The target was a 2OG-Fe dioxygenase family protein from Pseudomonadota, possibly a single domain of it. Its site combined a loop near the N-terminus, a helical stretch rich in acidic residues, and neighboring strands bearing hydrophobic side chains. The binder was a nanobody. All structures and binding outcomes here were predicted from modeled interfaces, and none was measured.

Target sequence: MTLSSLLPPLTPARELVQSLQDDGFAVVSAQDVAQIAHVDLNQLLNLTQFWEGLPRDPYLKDGGRYRFRRHSSFEVKGQSLAKVPHRAHWQSVDYNALHGGIERWFEPSQAELTSNPTWHALLLGLTHILDGVKQVNTWFIEAHQFRIDTTDGIGRPTPEGAHRDGVDFVAVFLINRVDVKGGETRIFSATGSTGLRFTLTEPWSLLLMNDEKMIHESTPIQPLGQYGYRDTLVLTFRSNGFQDSPNSSQQ

Starting nanobody: QVQLQESGGGLVQAGGSLRLSCTASGRTFSKRPAGWFRQAPGKEREFVATVSSDGSSTDYADSVKGRFTISRDNAKNTVYLQMNSLKPEDTAVYYCAAVARGATGAGGAFFYWGQGTQVTVSS

Structure prediction before any mutation:
């Protein structure tokens, strides 16, 4: 029995706040994600259609053609969710050595997705959990839809390697895996010599992380046959506003 | 949070015995399954043994069954590996590990790791 074959360490919904506080992460089954959102699992699965037709990432600096994405941004205050006007994604070079320091304008998430009641319920359900961890009632959320494919013979979910995102919390959902091997999740303590490896395989299962405490990455994917892909949803949560370029405010 | 420290490694002749200890800091160690893993030079880290949080259930790799015994003393925040009938192929760095909160059973996701203790079995 080797560490590379370990199943995810599933945490039941009622234990999530404590697991985030104690360990800095939790892995959640798709059924428990649905419970957190107060929706049926089939309602989450119906959102999977919005990963078809994702446009190519025009900013990928390694020359790869394997990454497709859409982006949207939201503000939650109390139990009220609002989509904010479309904005650039920006990170400092301290958090992204490959693409940091530039504003990246990705195609927006489709309106049919971002106006869907199930989408709203999911975001509100997650912020309710995070309110229990950080004791705030305001969240600034960036949502990233990803497809990584094997057009180049290899696809890289995290071309920047092991990293933090510069936010309070990160949620990574597996949406779909088709004809790929690899895409192993690796997480490490930011302040220690701990480590954990597992592969998310259940559609709509979730890894939640405290970004201050955890460093994370996903290993490359390769096709099992001629072609494959791995779809994810990544949500980042900040309590103190969006990440912005120093010059983005048009001061 | 949990910090783990192994002790009791060393050099031993084939057929001999060693007892490894792993002492933990943190009040939640007694609530977590724990285990021992090992890594020989040039090889992947492999599972050796695991024990449930209350000590009532254990599991072992086939290569060590009948020779090694895992146990724990939650009053002392300590997990032990009694290694008997040691063979040269048991030579490795031995790591103590503990499972993230909420995980259950053998083979759960071990998140907390010690620094390791060297065991060398000479022929």
């Amino acid at each position: 029995m080797t560490l590379s074959s370990l199943l995810p360490p599933l945490t039941p919904a009622r234990e999530l706040v404590q697991s985030l506080q104690d360990d800095g992460f939790a892995v959640v089954s798709a059924q428990d994600v649905a419970q957190i959102a107060h929706v049926d699992l089939n309602q989450l699965l119906n959102l999977t259609q919005f990963w078809e037709g994702l446009p190519r990432d025009p900013y990928l600096k390694d020359g790869g053609r394997y990454r497709f994405r859409r982006h949207s941004s939201f503000e939650v205050k109390g139990q009220s969710l609002a989509k904010v006007p479309h904005r650039a994604h920006w990170q400092s070079v301290d958090y992204n050595a490959l693409h940091g320091g530039i504003e990246r304008w990705f195609e927006p998430s489709q309106a049919e997705l971002t106006s869907n009641p199930t989408w709203h319920a999911l975001l509100l359900g997650l912020t309710h959990i995070l309110d229990g961890v950080k004791q705030v009632n305001t969240w600034f959320i960036e949502a990233h839809q990803f497809r990584i494919d094997t057009t180049d013979g290899i696809g890289r979910p995290t071309p920047e390697g092991a990293h933090r995102d510069g936010v309070d919390f990160v949620a990574v959902f597996l949406i779909n895996r088709v004809d790929v091997k690899g895409g192993e999740t690796r997480i490490f303590s930011a302040t220690g010599s701990t480590g954990l490896r597992f592969t998310l395989t259940e559609p709509w299962s979730l890894l939640l992380m405290n970004d201050e405490k955890m460093i994370h990455e996903s290993t490359p994917i390769q096709p099992l046959g001629q072609y494959g892909y791995r779809d994810t949803l990544v949500l980042t949560f900040r309590s103190n506003g969006f990440q912005d370029s120093p010059n983005s405010s048009q001061q | 949070q949990v910090q783990l420290q192994e002790s009791g490694g060393g050099l031993v002749q084939a057929g001999g015995s060693l007892r490894l200890s792993c002492t933990a800091s943190g009040r939640t160690f007694s609530k977590r399954p724990a285990g021992w893993f090992r890594q020989a030079p040039g090889k992947e880290r492999e599972f050796v043994a695991t024990v449930s949080s209350d000590g009532s259930s254990t599991d072992y790799a086939d290569s060590v069954k009948g020779r090694f015994t895992i146990s724990r003393d939650n009053a002392k925040n300590t997990v032990y590996l009694q290694m008997n009938s040691l063979k040269p192929e048991d030579t490795a760095v031995y790591y103590c590990a503990a499972v993230a909160r909420g995980a259950t059973g053998a083979g759960g996701a071990f998140f907390y790791w010690g620094q390791g203790t060297q065991v060398t079995v000479s022929s």

Numbering runs sequentially along each chain, not by an antibody scheme. The nanobody initially engaged mostly through CDR3, with R32 in CDR1 adding a salt bridge to the target's D23. Each variant was built on the best design so far, called the template, and compared with it.

The first variant was A109I + Y112D, both in CDR3. A109 had rested against the target's P9 and L196, while Y112 hydrogen-bonded to D23 and lay against T194. Predicted affinity was lower, and the template stayed. The complex could not be modeled reliably, but isoleucine may have crowded the surface, or aspartate may have been repelled by D23.

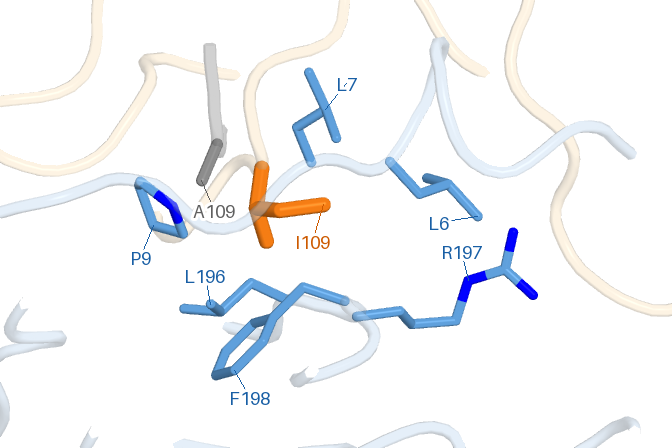
A109I is shown near target L7, P9 and L196, with the old side chain gray, the new one orange and target residues blue. Each close-up shows one of several predicted models, with close polar atoms joined by dashes; the text follows the consensus of the predictions, so the two can differ.

V99T + F111L altered two other CDR3 positions. V99 had no consistent contact, whereas F111 lay against the target's F25, T194, G195, L196 and M214, with a backbone hydrogen bond to G195. Predicted affinity was much higher, and this became the template. T99 reached target P9, L111 touched D23 and F25, and the binder's A109 gained a backbone bond to L7. The smaller leucine may have let CDR3 settle toward the N-terminal loop, though neither change was tested alone.

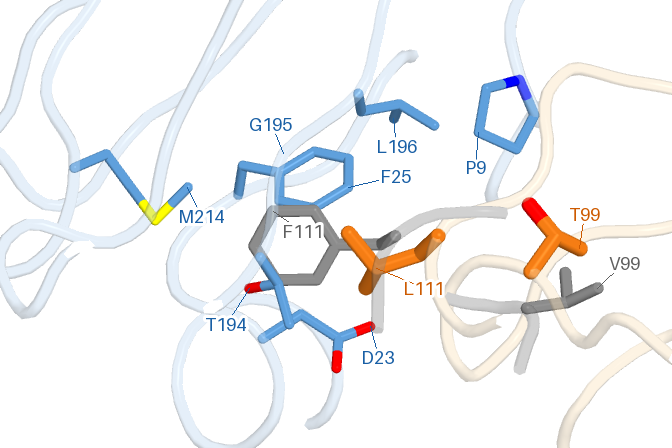
V99T + F111L is shown with target P9, D23, F25 and L196.

In G102R + A109F, the glycine had grazed the target's L10 to P12, E15 and S19, and the alanine had bonded to L7's backbone and touched L196. The variant was dropped with far lower predicted affinity. No dependable binding geometry emerged. As with isoleucine, bulk at 109 was a plausible cause, although the arginine could also have contributed.

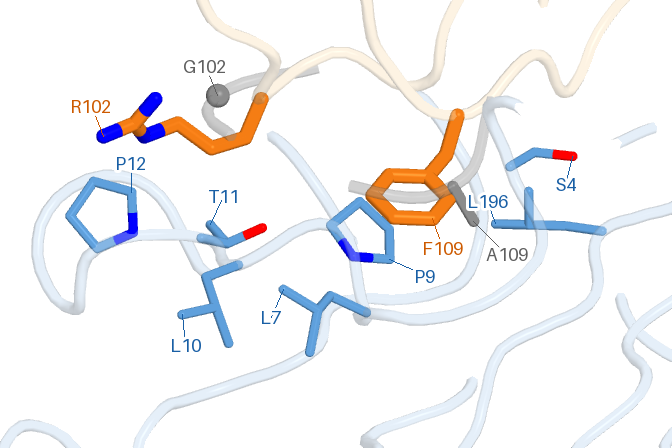
G102R + A109F is shown with target L7, P9, P12 and L196.

A106S + G107S changed two CDR3 residues that had no regular contact with the target. Predicted affinity came out higher, and both serines were kept. S107 hydrogen-bonded to the backbone of target L7 and touched P9, while S106 only brushed L7 and the binder's A109 lost its bond there. Small polar residues probably suited a loop with exposed backbone groups.

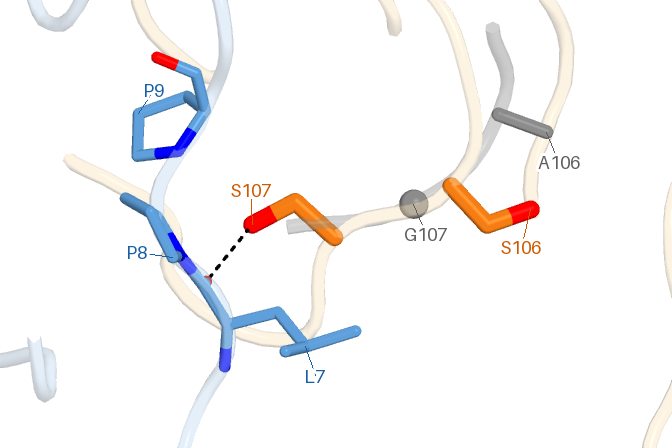
A106S + G107S is shown beside target L7, P8 and P9.

Next came A100P + G105P + A109G. A100 had sat against the target's P9 and F25, A109 against L196, and G105 had no lasting partner. With higher predicted affinity, this variant took over as template. P100 kept alanine's contacts, P105 made no consistent ones, and G109 skimmed the surface. The binder's S106 now hydrogen-bonded to the backbone of target L7 and P8. The prolines may have stiffened CDR3 while glycine let it fit closely, but their contributions could not be separated.

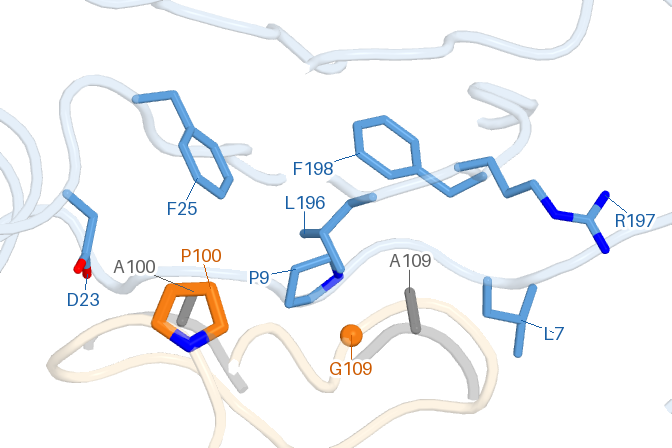
A100P and A109G are shown with target L7, P9, F25 and L196.

G102Y + L111H replaced a glycine lightly touching the target's L10 to P12 and E15, and a leucine that by now contacted D23, F25 and T194 to L196. Predicted affinity fell far below the template's, so neither was retained. Y102 leaned on E15, and H111 kept leucine's partners except D23. A polar ring may have suited the hydrophobic F25 and L196 poorly, though the contacts alone did not explain so large a loss.

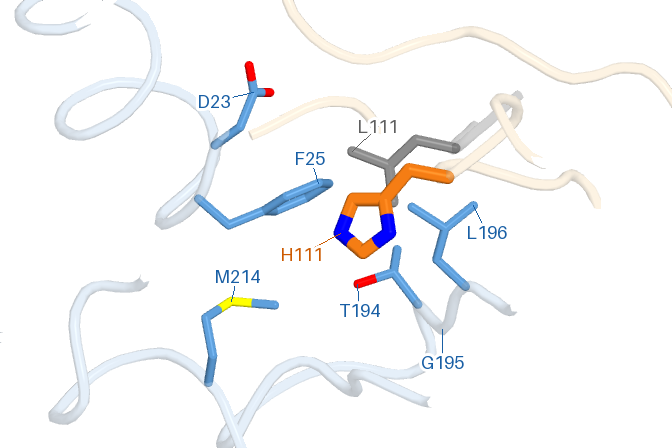
L111H is shown with target D23, F25, T194 and L196.

P100V + A103L targeted the binder residues resting on the target's P9, with P100 also touching F25. The result was much lower predicted affinity and no change of template. V100 held the same contacts, but L103 lost P9, and the binder's T104 lost its hydrogen bonds to the backbone of target L10. The larger leucine, or the missing proline constraint, probably displaced this part of CDR3.

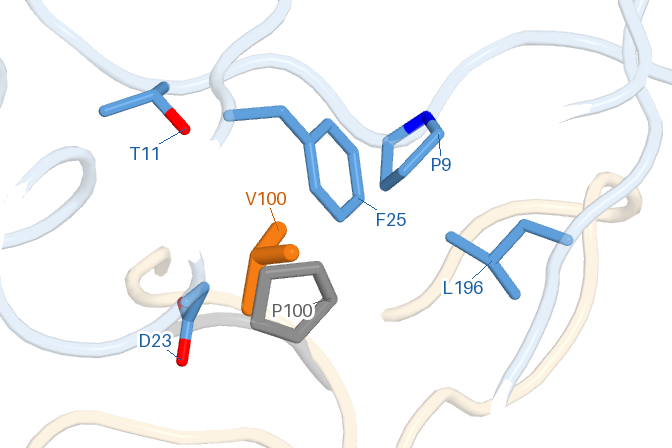
P100V is shown with target P9, F25 and L196.

P100N + Y112I again exchanged the proline against the target's P9 and F25, along with the tyrosine that bonded to D23 and touched T194. Predicted affinity was far lower, and the pair was discarded. N100 contacted P9, F25 and D23, while I112 had no consistent partner. Placing an amide on a nonpolar patch and losing the tyrosine's contacts could each have been costly.

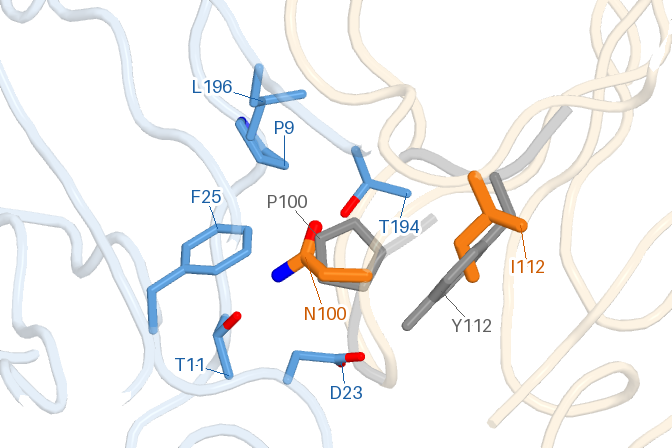
P100N + Y112I is shown with target P9, D23, F25 and T194.

In P100R + F110V, the same proline was changed together with a phenylalanine that only grazed the target's L196. The template remained, as this variant's predicted affinity was much lower. Its placement on the target was uncertain. Arginine seemed a poor match for P9 and F25, but F110 might also have supported the shape of CDR3.

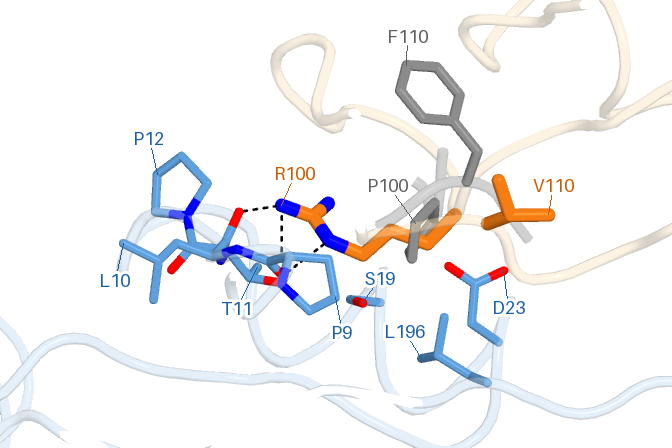
P100R + F110V is shown with target P9, D23 and L196.

F110Y + L111I was chemically conservative. F110 had brushed the target's L196, and L111 had spanned D23, F25 and T194 to L196. Lower predicted affinity ruled it out. Y110 brushed L196 as before, but I111 retained only F25. Isoleucine branches closer to the backbone than leucine, so it probably fitted this surface less well.

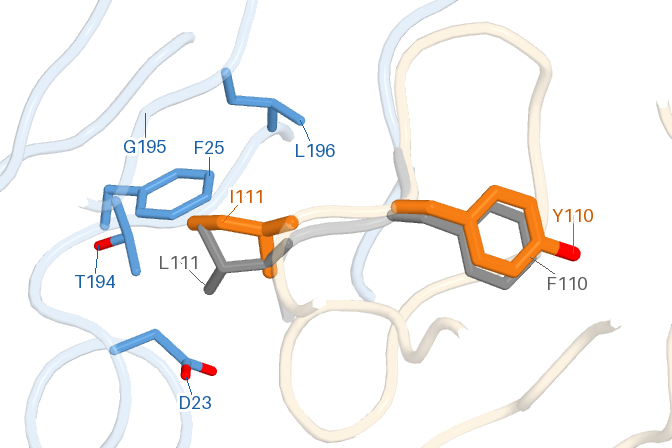
F110Y + L111I is shown with target F25, T194, G195 and L196.

R32E + G102T changed the CDR1 arginine paired with the target's D23 and the glycine near L10 to P12 and E15. Predicted affinity was far lower, leaving the template in place. The model offered no trustworthy arrangement. Swapping a salt bridge for likely repulsion from D23 was a natural explanation, although threonine's part was unknown.

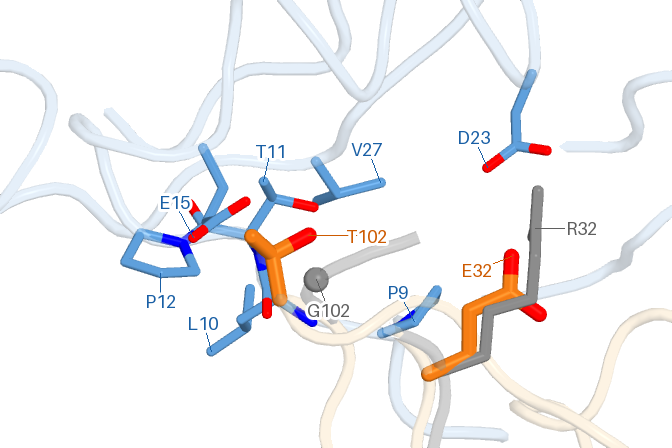
R32E + G102T, laid onto the earlier design's pose, is shown with target P12, E15 and D23.

R101V + S106M followed. R101 had formed salt bridges with the target's E15 and D22, and S106 had hydrogen-bonded to the backbone of L7 and P8. This variant was set aside for its lower predicted affinity. V101 lay along the helix and M106 touched L7, but those salt bridges and serine bonds were gone. New CDR1 contacts, from T28 to target Q18 and D22 and from K31 to E15, apparently did not compensate.

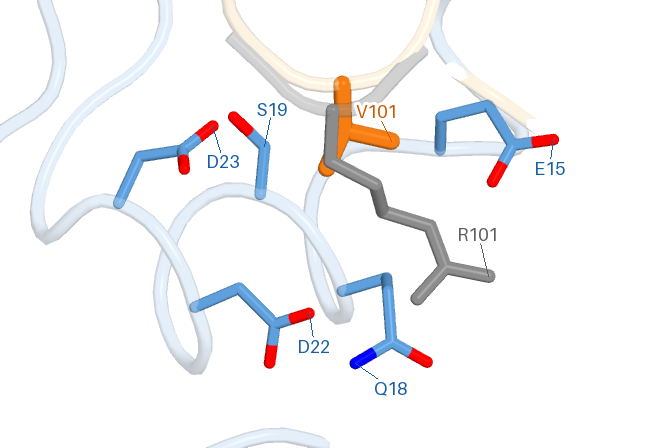
R101V is shown with target E15, Q18, S19, D22 and D23.

K31R + G102E paired a CDR1 lysine lacking a regular partner with the glycine that skimmed the target's L10 to P12 and E15. Predicted affinity was higher, making this the template. R31 formed a salt bridge with E15, while E102 lay against that same glutamate despite their like charges. The salt bridge may have outweighed the repulsion, so the result did not establish that E102 helped.

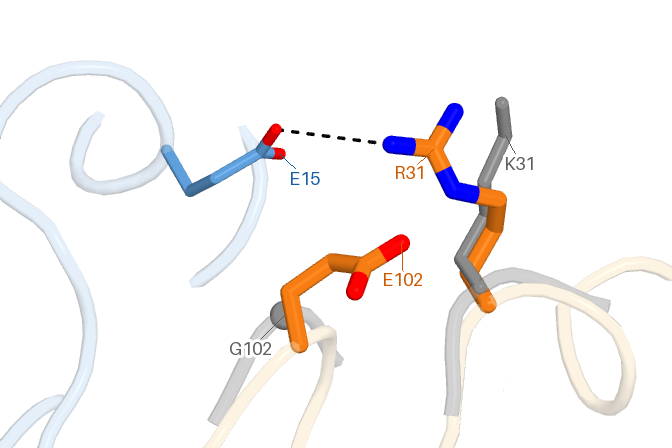
K31R + G102E is shown with target E15.

In R32Y + A103D, the arginine had bridged to the target's D23 and the alanine had rested on P9. Predicted affinity dropped to a much lower level, and the template stood. No reliable complex was obtained. Tyrosine could not supply the positive charge, and aspartate would have put a charge against a nonpolar ring, so either could have been responsible.

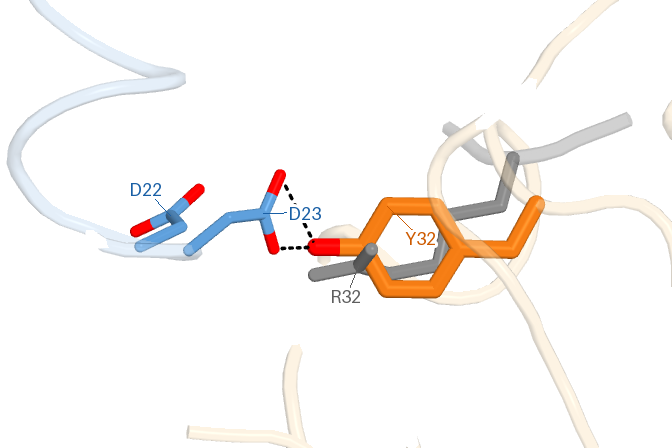
R32Y is shown near target D22 and D23.

The best design carried K31R + V99T + A100P + G102E + G105P + A106S + G107S + A109G + F111L. Its interface was modeled with confidence, and its predicted affinity was much higher than the starting nanobody's.

Final sequence: QVQLQESGGGLVQAGGSLRLSCTASGRTFSRRPAGWFRQAPGKEREFVATVSSDGSSTDYADSVKGRFTISRDNAKNTVYLQMNSLKPEDTAVYYCAATPREATPSSGGFLYWGQGTQVTVSS

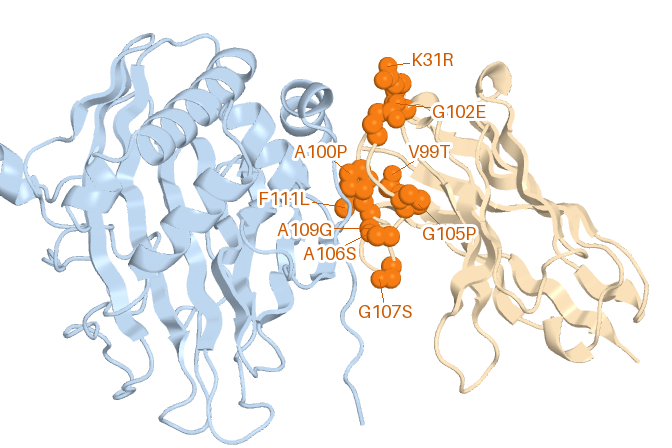
The whole final complex is shown with the target pale blue, the binder pale orange and side chains that differ from the start as orange spheres.

Overall, the predictions favored a binder matching three features of this target. The acidic E15, D22 and D23 were best met by arginines at binder positions 31, 32 and 101. The exposed backbone of target L7, P8 and L10 suited small polar residues, namely the binder's T104, S106 and S107, aided by the backbone of G108. The largely nonpolar surface of target P9, F25 and L196 suited proline at 100, alanine at 103 and leucine at 111, with glycine at 109 and Y112 alongside target T194.

The predictions disfavored losing R32, R101 or Y112, adding bulk at 103 or 109, and replacing P100 or L111, even with isoleucine at 111. Position 102 remained ambiguous, since it accepted glutamate alongside K31R while its other substitutions came with other suspect changes. Because every variant combined changes, each of these preferences remained an inference.